A tryptophan sits among the helices of this binding site, which spans a helical face and neighbouring strands of an actinomycete NIPSNAP protein and is rich in arginine.

Target sequence: MIYEEQTYTLQVGKVPVLMRAYEQRGLAVLHRHLGDLVGCWGVDLGGDIDEMVQVWRFADVEDRRQRRLSLAEDPDWVSFAGEYGHLITRRRMRLLSPASFSPLA

Starting binder, a 76-residue minibinder: SKEQAIKDLRRLKKVIKKYEKKMSNKDRSALAKFQLFDNLFYFGVTEEEIEELFKKYEKNGDFLKIFDEIEEKIKK

Modelled complex:
């Protein structure tokens, strides 16, 4: 298993806006293609509070590649990303390999 | 492989082109940014490189040229 950590930096005060849009529209489309949401968090303390963190789990790098491409072609995602993408001012992404003792391995 | 990366990049570019008359340039640019950041590992580009490419082409509305520059980088 590999874990994708996505950190979005948003326009000031826009985390609740994007979270609500995920809940109402985006999450269903993402689940349809990506499958395993591990978690999605706002930041309360420690640096920039206008951040949204989400972690997705994939079987391997090839599984991630195929799923991310199928998402990109879905008209519902095209519409969502086009409508809400401007809220994101910066993105950071890491692929993570679990340690053998990780509860999520 | 380089071959698969080029195929994937062209596939994403086709999606952007498909919506040329159905979405504003602002929305298509946001979509392109999403696509490139989501898939940067396969194209051998960094987050900083994508940011610089958008700065370069954003003023002219020529964000599709970003895909062409990344393709040329992959071919090298």
């Amino acid at each position: 298993m590999i874990y994708e950590e996505q950190t979005y930096t948003l326009q000031v005060g826009k985390v609740p806006v994007l979270m609500r849009a995920y809940e109402q529209r985006g999450l269903a489309v993402l689940h349809r293609h990506l499958g395993d949401l591990v978690g999605c968090w706002g930041v309360d303390l420690g640096g920039d509070i206008d951040e949204m963190v989400q972690v997705w789990r994939f079987a391997d790098v090839e599984d991630r590649r195929q799923r991310r491409l199928s998402l990109a072609e879905d008209p519902d995602w095209v519409s969502f990303a086009g409508e809400y993408g401007h809220l994101i001012t910066r993105r950071r992404m890491r692929l993570l390999s679990p340690a053998s003792f990780s509860p999520l391995a | 492989s380089k071959e698969q990366a080029i195929k994937d990049l062209r596939r994403l570019k086709k999606v952007i082109k498909k919506y040329e008359k159905k979405m504003s340039n602002k929305d298509r640019s946001a979509l392109a940014k999403f696509q490139l950041f989501d898939n940067l590992f396969y194209f051998g580009v960094t987050e900083e490189e994508i940011e610089e490419l958008f700065k370069k082409y954003e003023k002219n509305g020529d964000f599709l040229k970003i895909f062409d520059e990344i393709e040329e980088k992959i071919k090298k």

All structures and binding effects here are computed, and none has been measured. Each mutant is compared with the parent, meaning the best design up to that point.

In the starting model, the binder's first helix lies along target R65, L69, E73 and V78. Its second helix runs from target H86, past W77, to R64, R68 and the strand bearing M93. Its third helix reaches target R92.

Does F41H improve binding, or is it a liability?

Prediction: Neither; it's about neutral, and the parent stays. Binder F41, in the second helix, rests against target R64, M93 and L95, while the smaller, more polar histidine only grazes M93. Binder D38 also loses its salt bridge to target R91. The contacts don't explain why these losses cost so little.

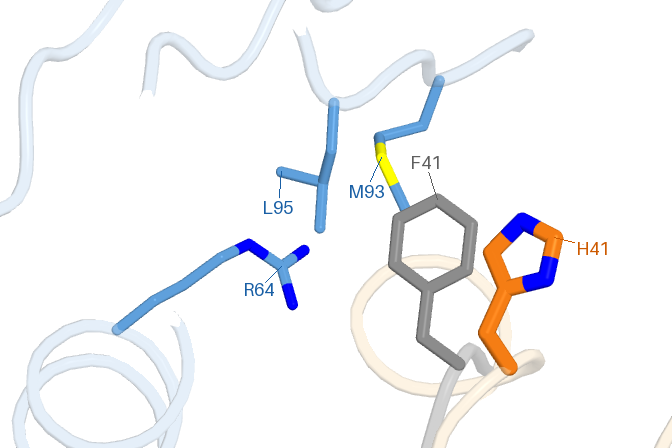
F41H beside target R64, M93 and L95, with the old side chain gray, the new one orange and target residues blue. Dashes in these pictures mark polar contacts in a single prediction; the description keeps to bonds found in a majority of the models.

Would A30N strengthen how the binder grips the target?

Prediction: Yes, it strengthens binding, and this mutant becomes the parent. In the second helix, alanine touches only target G85. Asparagine keeps that contact, reaches target G82 and hydrogen-bonds to its backbone. Glycines leave the main chain exposed, which probably suits a short amide. Elsewhere, binder D38 trades its salt bridge with target R91 for a hydrogen bond to target Q6.

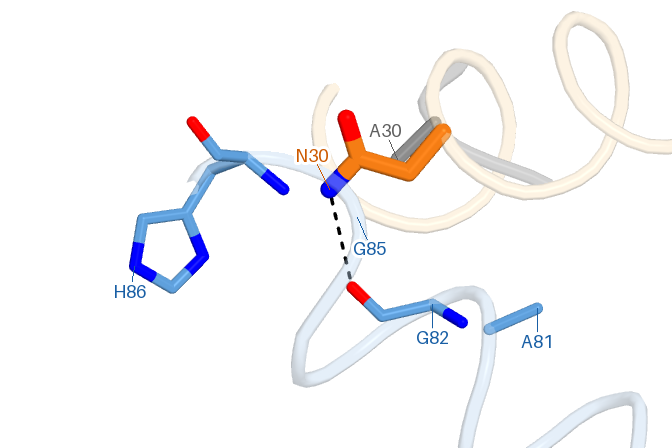
A30N with target A81, G82, G85 and H86.

Does the L31R/F34Y/F37Y/F41W mutant gain or lose affinity for the target?

Prediction: It loses a great deal, and the parent stays. The mutant cannot be placed reliably on the target, so its contacts are unknown. In the parent, these second-helix residues form a nonpolar face: L31 meets target V78, F34 sits by W77, F37 lies on R91, and F41 covers M93 and L95. Added charge and bulk may disrupt that fit, but no single mutation can be blamed.

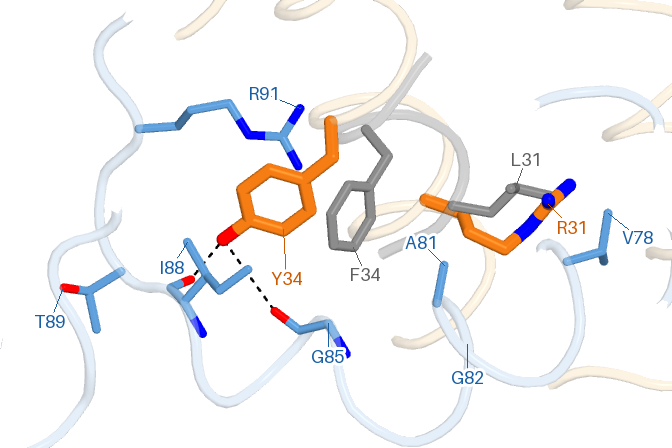
L31R and F34Y with target V78, A81, G82, G85, I88 and R91.

Is K26E a help to binding or a liability?

Prediction: Neither; it's about neutral and is not kept. At the start of the second helix, lysine and glutamate alike only brush target H86, so charge seems to matter little here. Binder N30 loses its hydrogen bond to target G82 in this model, a warning against resting its benefit on that bond alone.

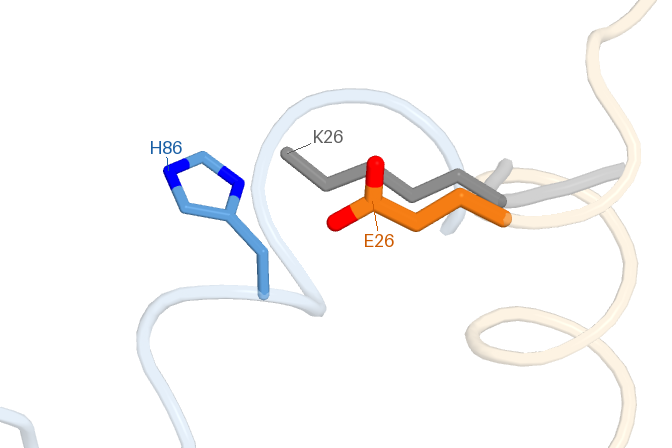
K26E next to target H86.

Would I16F tighten the binder's hold on the target?

Prediction: No, binding stays roughly where it was, and the parent is unchanged. Neither side chain at this first-helix position makes lasting contact with the target. Binder Y19 picks up target P75 and binder N30 bonds to the backbone of target H86, while binder M23 leaves target V78, with no clear net effect.

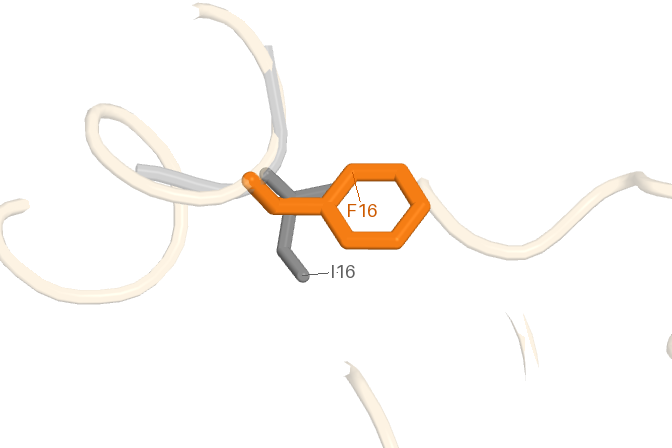
I16F, with no target residue close enough to be drawn.

Does the L12K/Y19R/F37L/E47T mutant gain or lose affinity?

Prediction: It loses affinity heavily and is dropped. No trustworthy bound arrangement emerges. In the parent, first-helix L12 and Y19 cover target L69 and V78, F37 leans on target R91, and third-helix E47 touches target R92 and hydrogen-bonds to the M93 backbone. Putting positive charges against nonpolar patches of an arginine-rich site is a plausible cause, though the mutations are not separated.

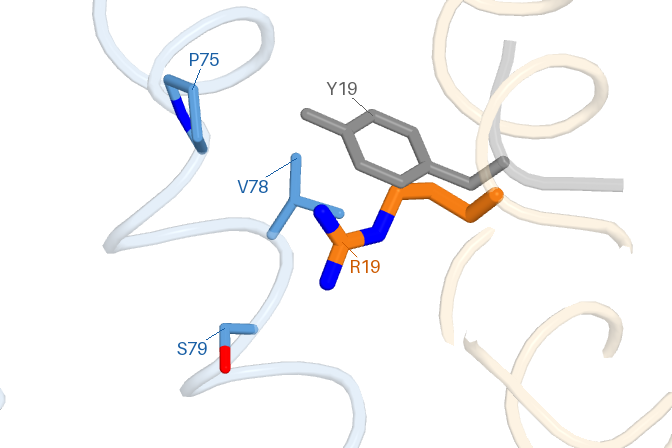
Y19R with target P75, V78 and S79.

Does S24N/D27Q/Q35L/Y42D improve binding, or is it a liability?

Prediction: It improves binding, and all four mutations pass into the new parent. Binder position 24, in a loop, stays clear of the target, and Q27 touches target G82 as the aspartate did. Further along the second helix, L35 settles against target A72, which glutamine hardly reached. D42 keeps the tyrosine's contact with target R65 and adds a salt bridge to target R64. A nonpolar contact and a charge pair both make chemical sense, but the credit belongs to the set.

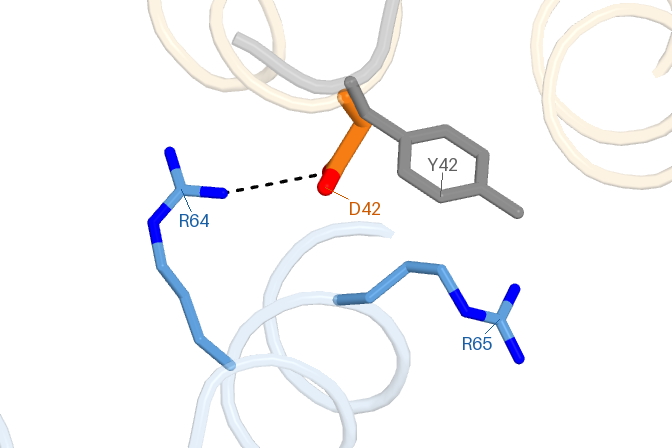
Y42D with target R64 and R65.

Would F34Q strengthen the binder's grip?

Prediction: No, binding is about the same, and F34 stays. The binder's phenylalanine nestles among target W77, A81, I88 and R91. Glutamine keeps W77 and A81, gives up I88, and hydrogen-bonds to target Y8 and R91. The pocket has polar groups as well as nonpolar walls, so the new bonds may offset the lost ring.

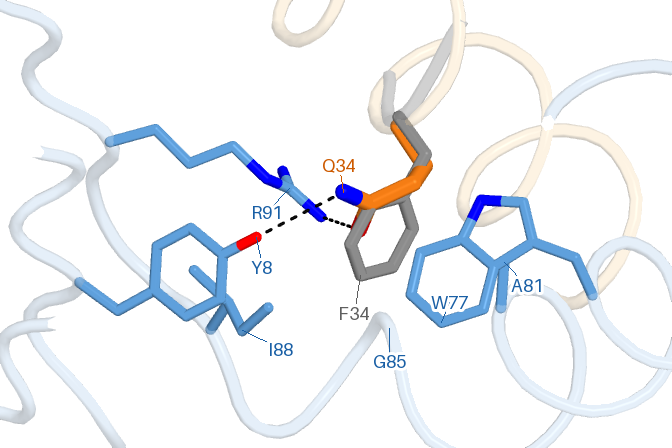
F34Q among target Y8, W77, A81, G85, I88 and R91.

Does the D42E mutant gain or lose affinity for the target?

Prediction: Neither; affinity is essentially unchanged, and D42 stays. The longer glutamate still lies against target R65 but no longer pairs with target R64. That salt bridge therefore looks dispensable.

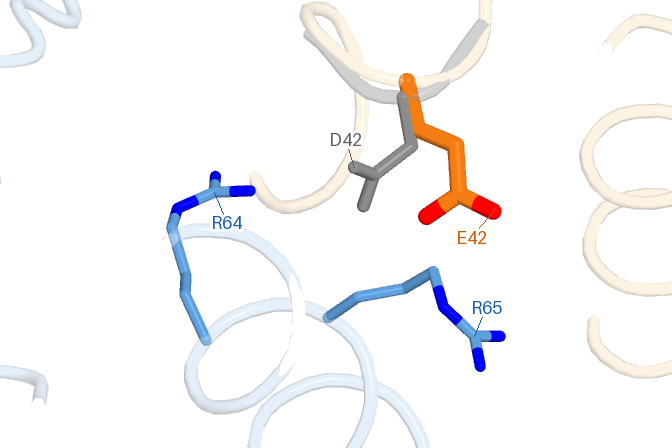
D42E with target R64 and R65.

Does Q27K improve binding, or is it a liability?

Prediction: Neither; it's about neutral and is not carried forward. Lysine touches target G82 just as glutamine does, and binder Y19 slips off target P75. A glycine offers no charge to pair with, which may be why either side chain serves.

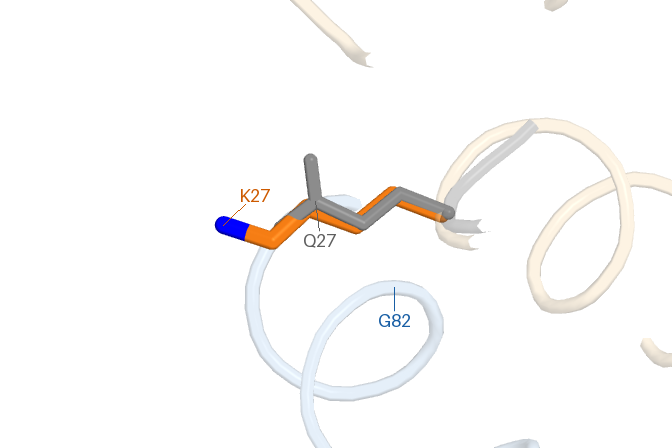
Q27K beside target G82.

Would D8A/K26A/F41I/E48K strengthen the binder's hold?

Prediction: No, it weakens the grip, and the parent stays. In the first helix, A8 still touches target L69 but cannot keep the aspartate's salt bridge to target R65, which binder D42 now pairs with. A26 leaves target H86, and I41 holds target M93 and L95 but not R94. In the third helix, K48 loses the glutamate's salt bridge to target R92, and binder E51 loses its own. Removing acids opposite arginines may contribute, as may the thinner packing, but the causes cannot be told apart.

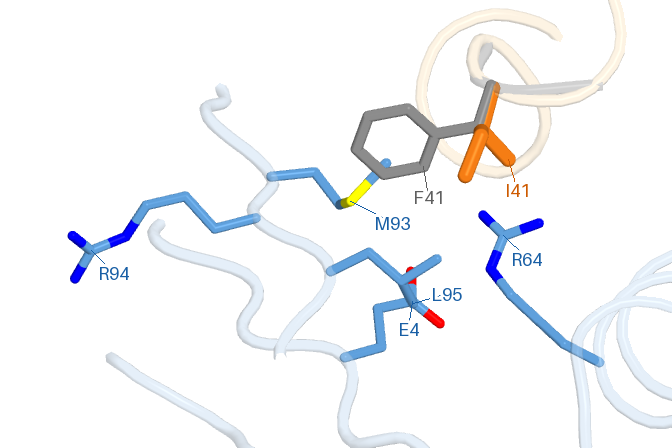
F41I with target E4, R64, M93, R94 and L95.

Does the N30T mutant gain or lose affinity?

Prediction: It loses affinity, so N30 stays. In this parent, the binder's asparagine spans target G82, G85 and H86 and hydrogen-bonds to the backbones of G82 and H86. Threonine touches only G85, much as alanine did. Binder M23 and Q27 also lose hold of target V78 and G82. A short, branched hydroxyl side chain apparently cannot match the amide's reach.

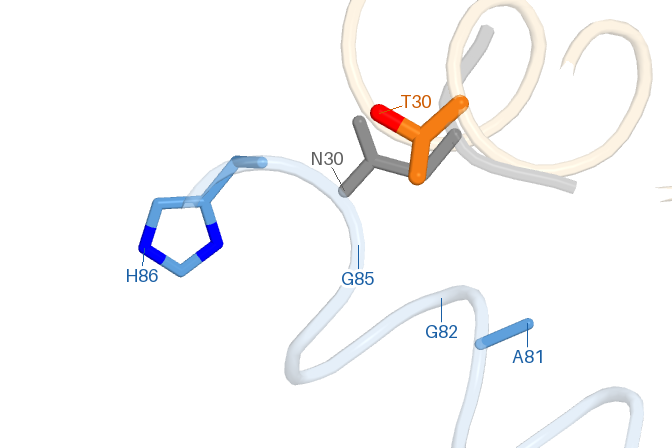
N30T with target A81, G82, G85 and H86.

Is F37Y a benefit to binding or a liability?

Prediction: Neither; it's about neutral, and F37 stays. Both rings lie against target R91 and M93, so there seems to be room for the hydroxyl. This makes F37Y an unlikely sole cause of the heavy predicted loss with L31R/F34Y/F37Y/F41W. Binder E48 and E51 lose their salt bridges to target R92 at no evident cost.

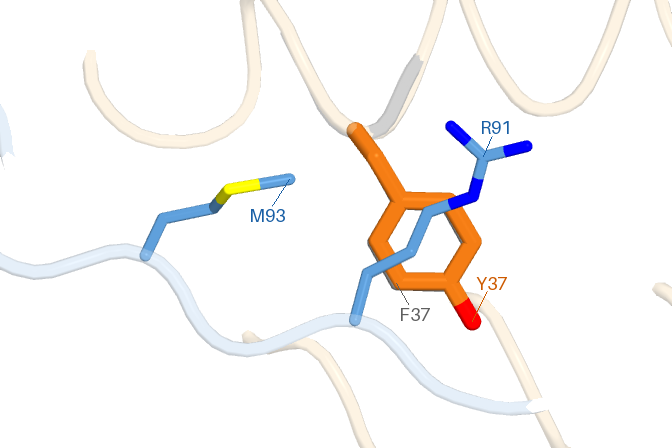
F37Y with target R91 and M93.

Would D42N strengthen how the binder grips the target?

Prediction: No, binding stays about level, and the parent is retained. Asparagine replaces the salt bridge to target R64 with a hydrogen bond and remains against target R65. As with D42E, a charge pair at this binder position appears optional.

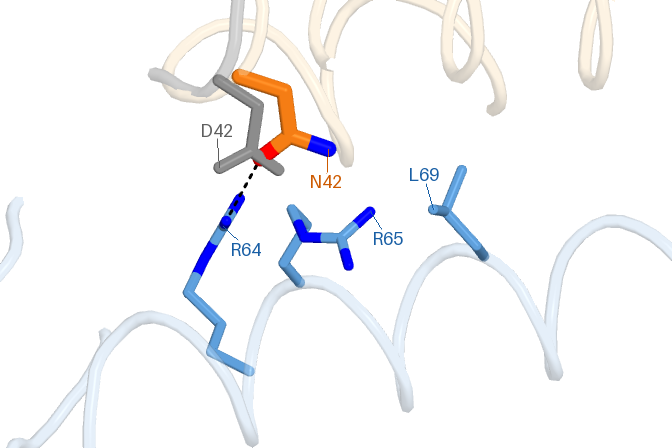
D42N with target R64, R65 and L69.

Does the K26Q mutant gain or lose affinity for the target?

Prediction: Neither; affinity hardly moves, and K26 stays. Glutamine rests on target H86 as lysine does in this parent, and binder N30 gains a further hydrogen bond to that histidine. Positive, negative and neutral side chains have all fared alike here, as expected at the rim of an interface.

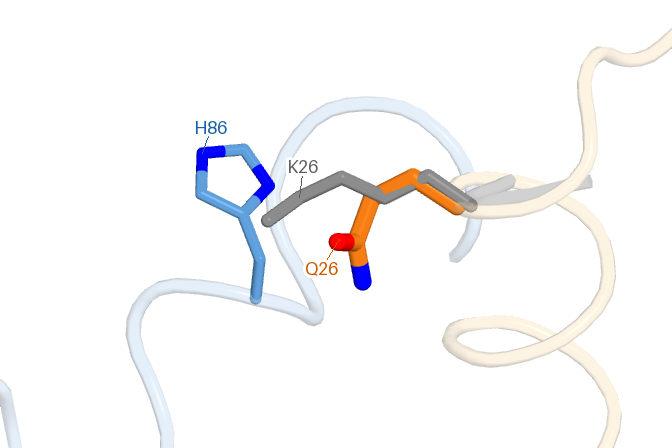
K26Q next to target H86.

Does N30E/L35I/F37Y/L40F improve binding, or is it a liability?

Prediction: It's a liability and is not kept. Binder E30 touches target G85 and H86 but loses G82 and the backbone hydrogen bonds. I35 only skims target A72, Y37 keeps target R91 but not M93, and F40 meets M93 as leucine did. A carboxylate cannot donate a hydrogen bond to a backbone carbonyl, so N30E is a reasonable suspect, in line with N30T. Only F37Y has been tried alone, however, so the blame remains open.

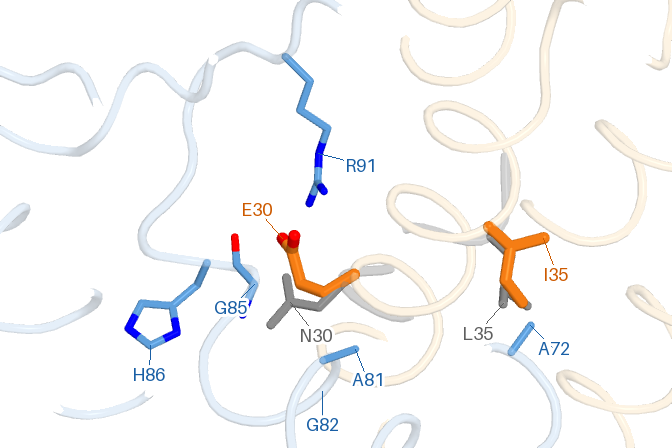
N30E and L35I with target A72, A81, G82, G85, H86 and R91.

The best design overall is S24N/D27Q/A30N/Q35L/Y42D, which has a confidently modelled interface and is predicted to bind better than the starting binder.

Final sequence: SKEQAIKDLRRLKKVIKKYEKKMNNKQRSNLAKFLLFDNLFDFGVTEEEIEELFKKYEKNGDFLKIFDEIEEKIKK

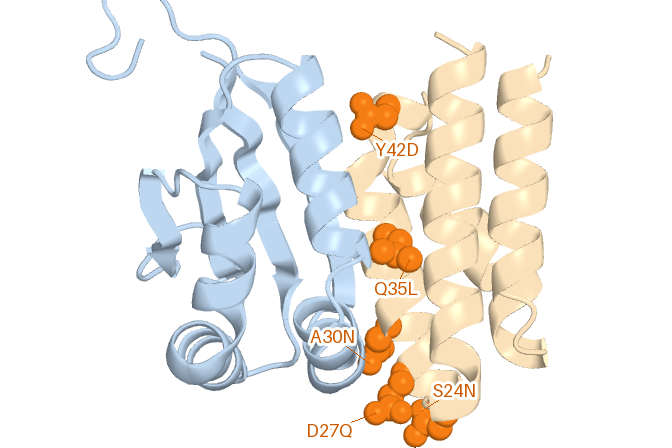
The final complex, with the target pale blue, the binder pale orange and side chains that differ from the start shown as orange spheres.

The predictions favor asparagine at binder position 30, facing the exposed backbone around target G82, G85 and H86. This is the best-supported preference, since alanine and threonine each fare worse as the only difference.

They also favor keeping nonpolar cover from binder L12, Y19, L31 and L35 over target L69, V78 and A72, though the evidence comes from combined mutations. Binder 34 fills the pocket by target W77 with either phenylalanine or glutamine, and 37 takes either phenylalanine or tyrosine against target R91. F41 covers target M93 and L95, although histidine is tolerated on the starting binder.

Acidic binder residues complement the target's arginines, with D8 at R65, D38 at R68 and the third-helix glutamates at R92. D38 is never varied, and some salt bridges prove expendable in the models. Binder 42 accepts aspartate, glutamate or asparagine, and the substitutions tried singly at 16, 26 and 27 make little difference.

The predictions argue against losing the amide at binder 30 and against stripping several acids and contacts at once. Above all, they disfavor reworking several residues of the nonpolar face together while adding positive charge to it.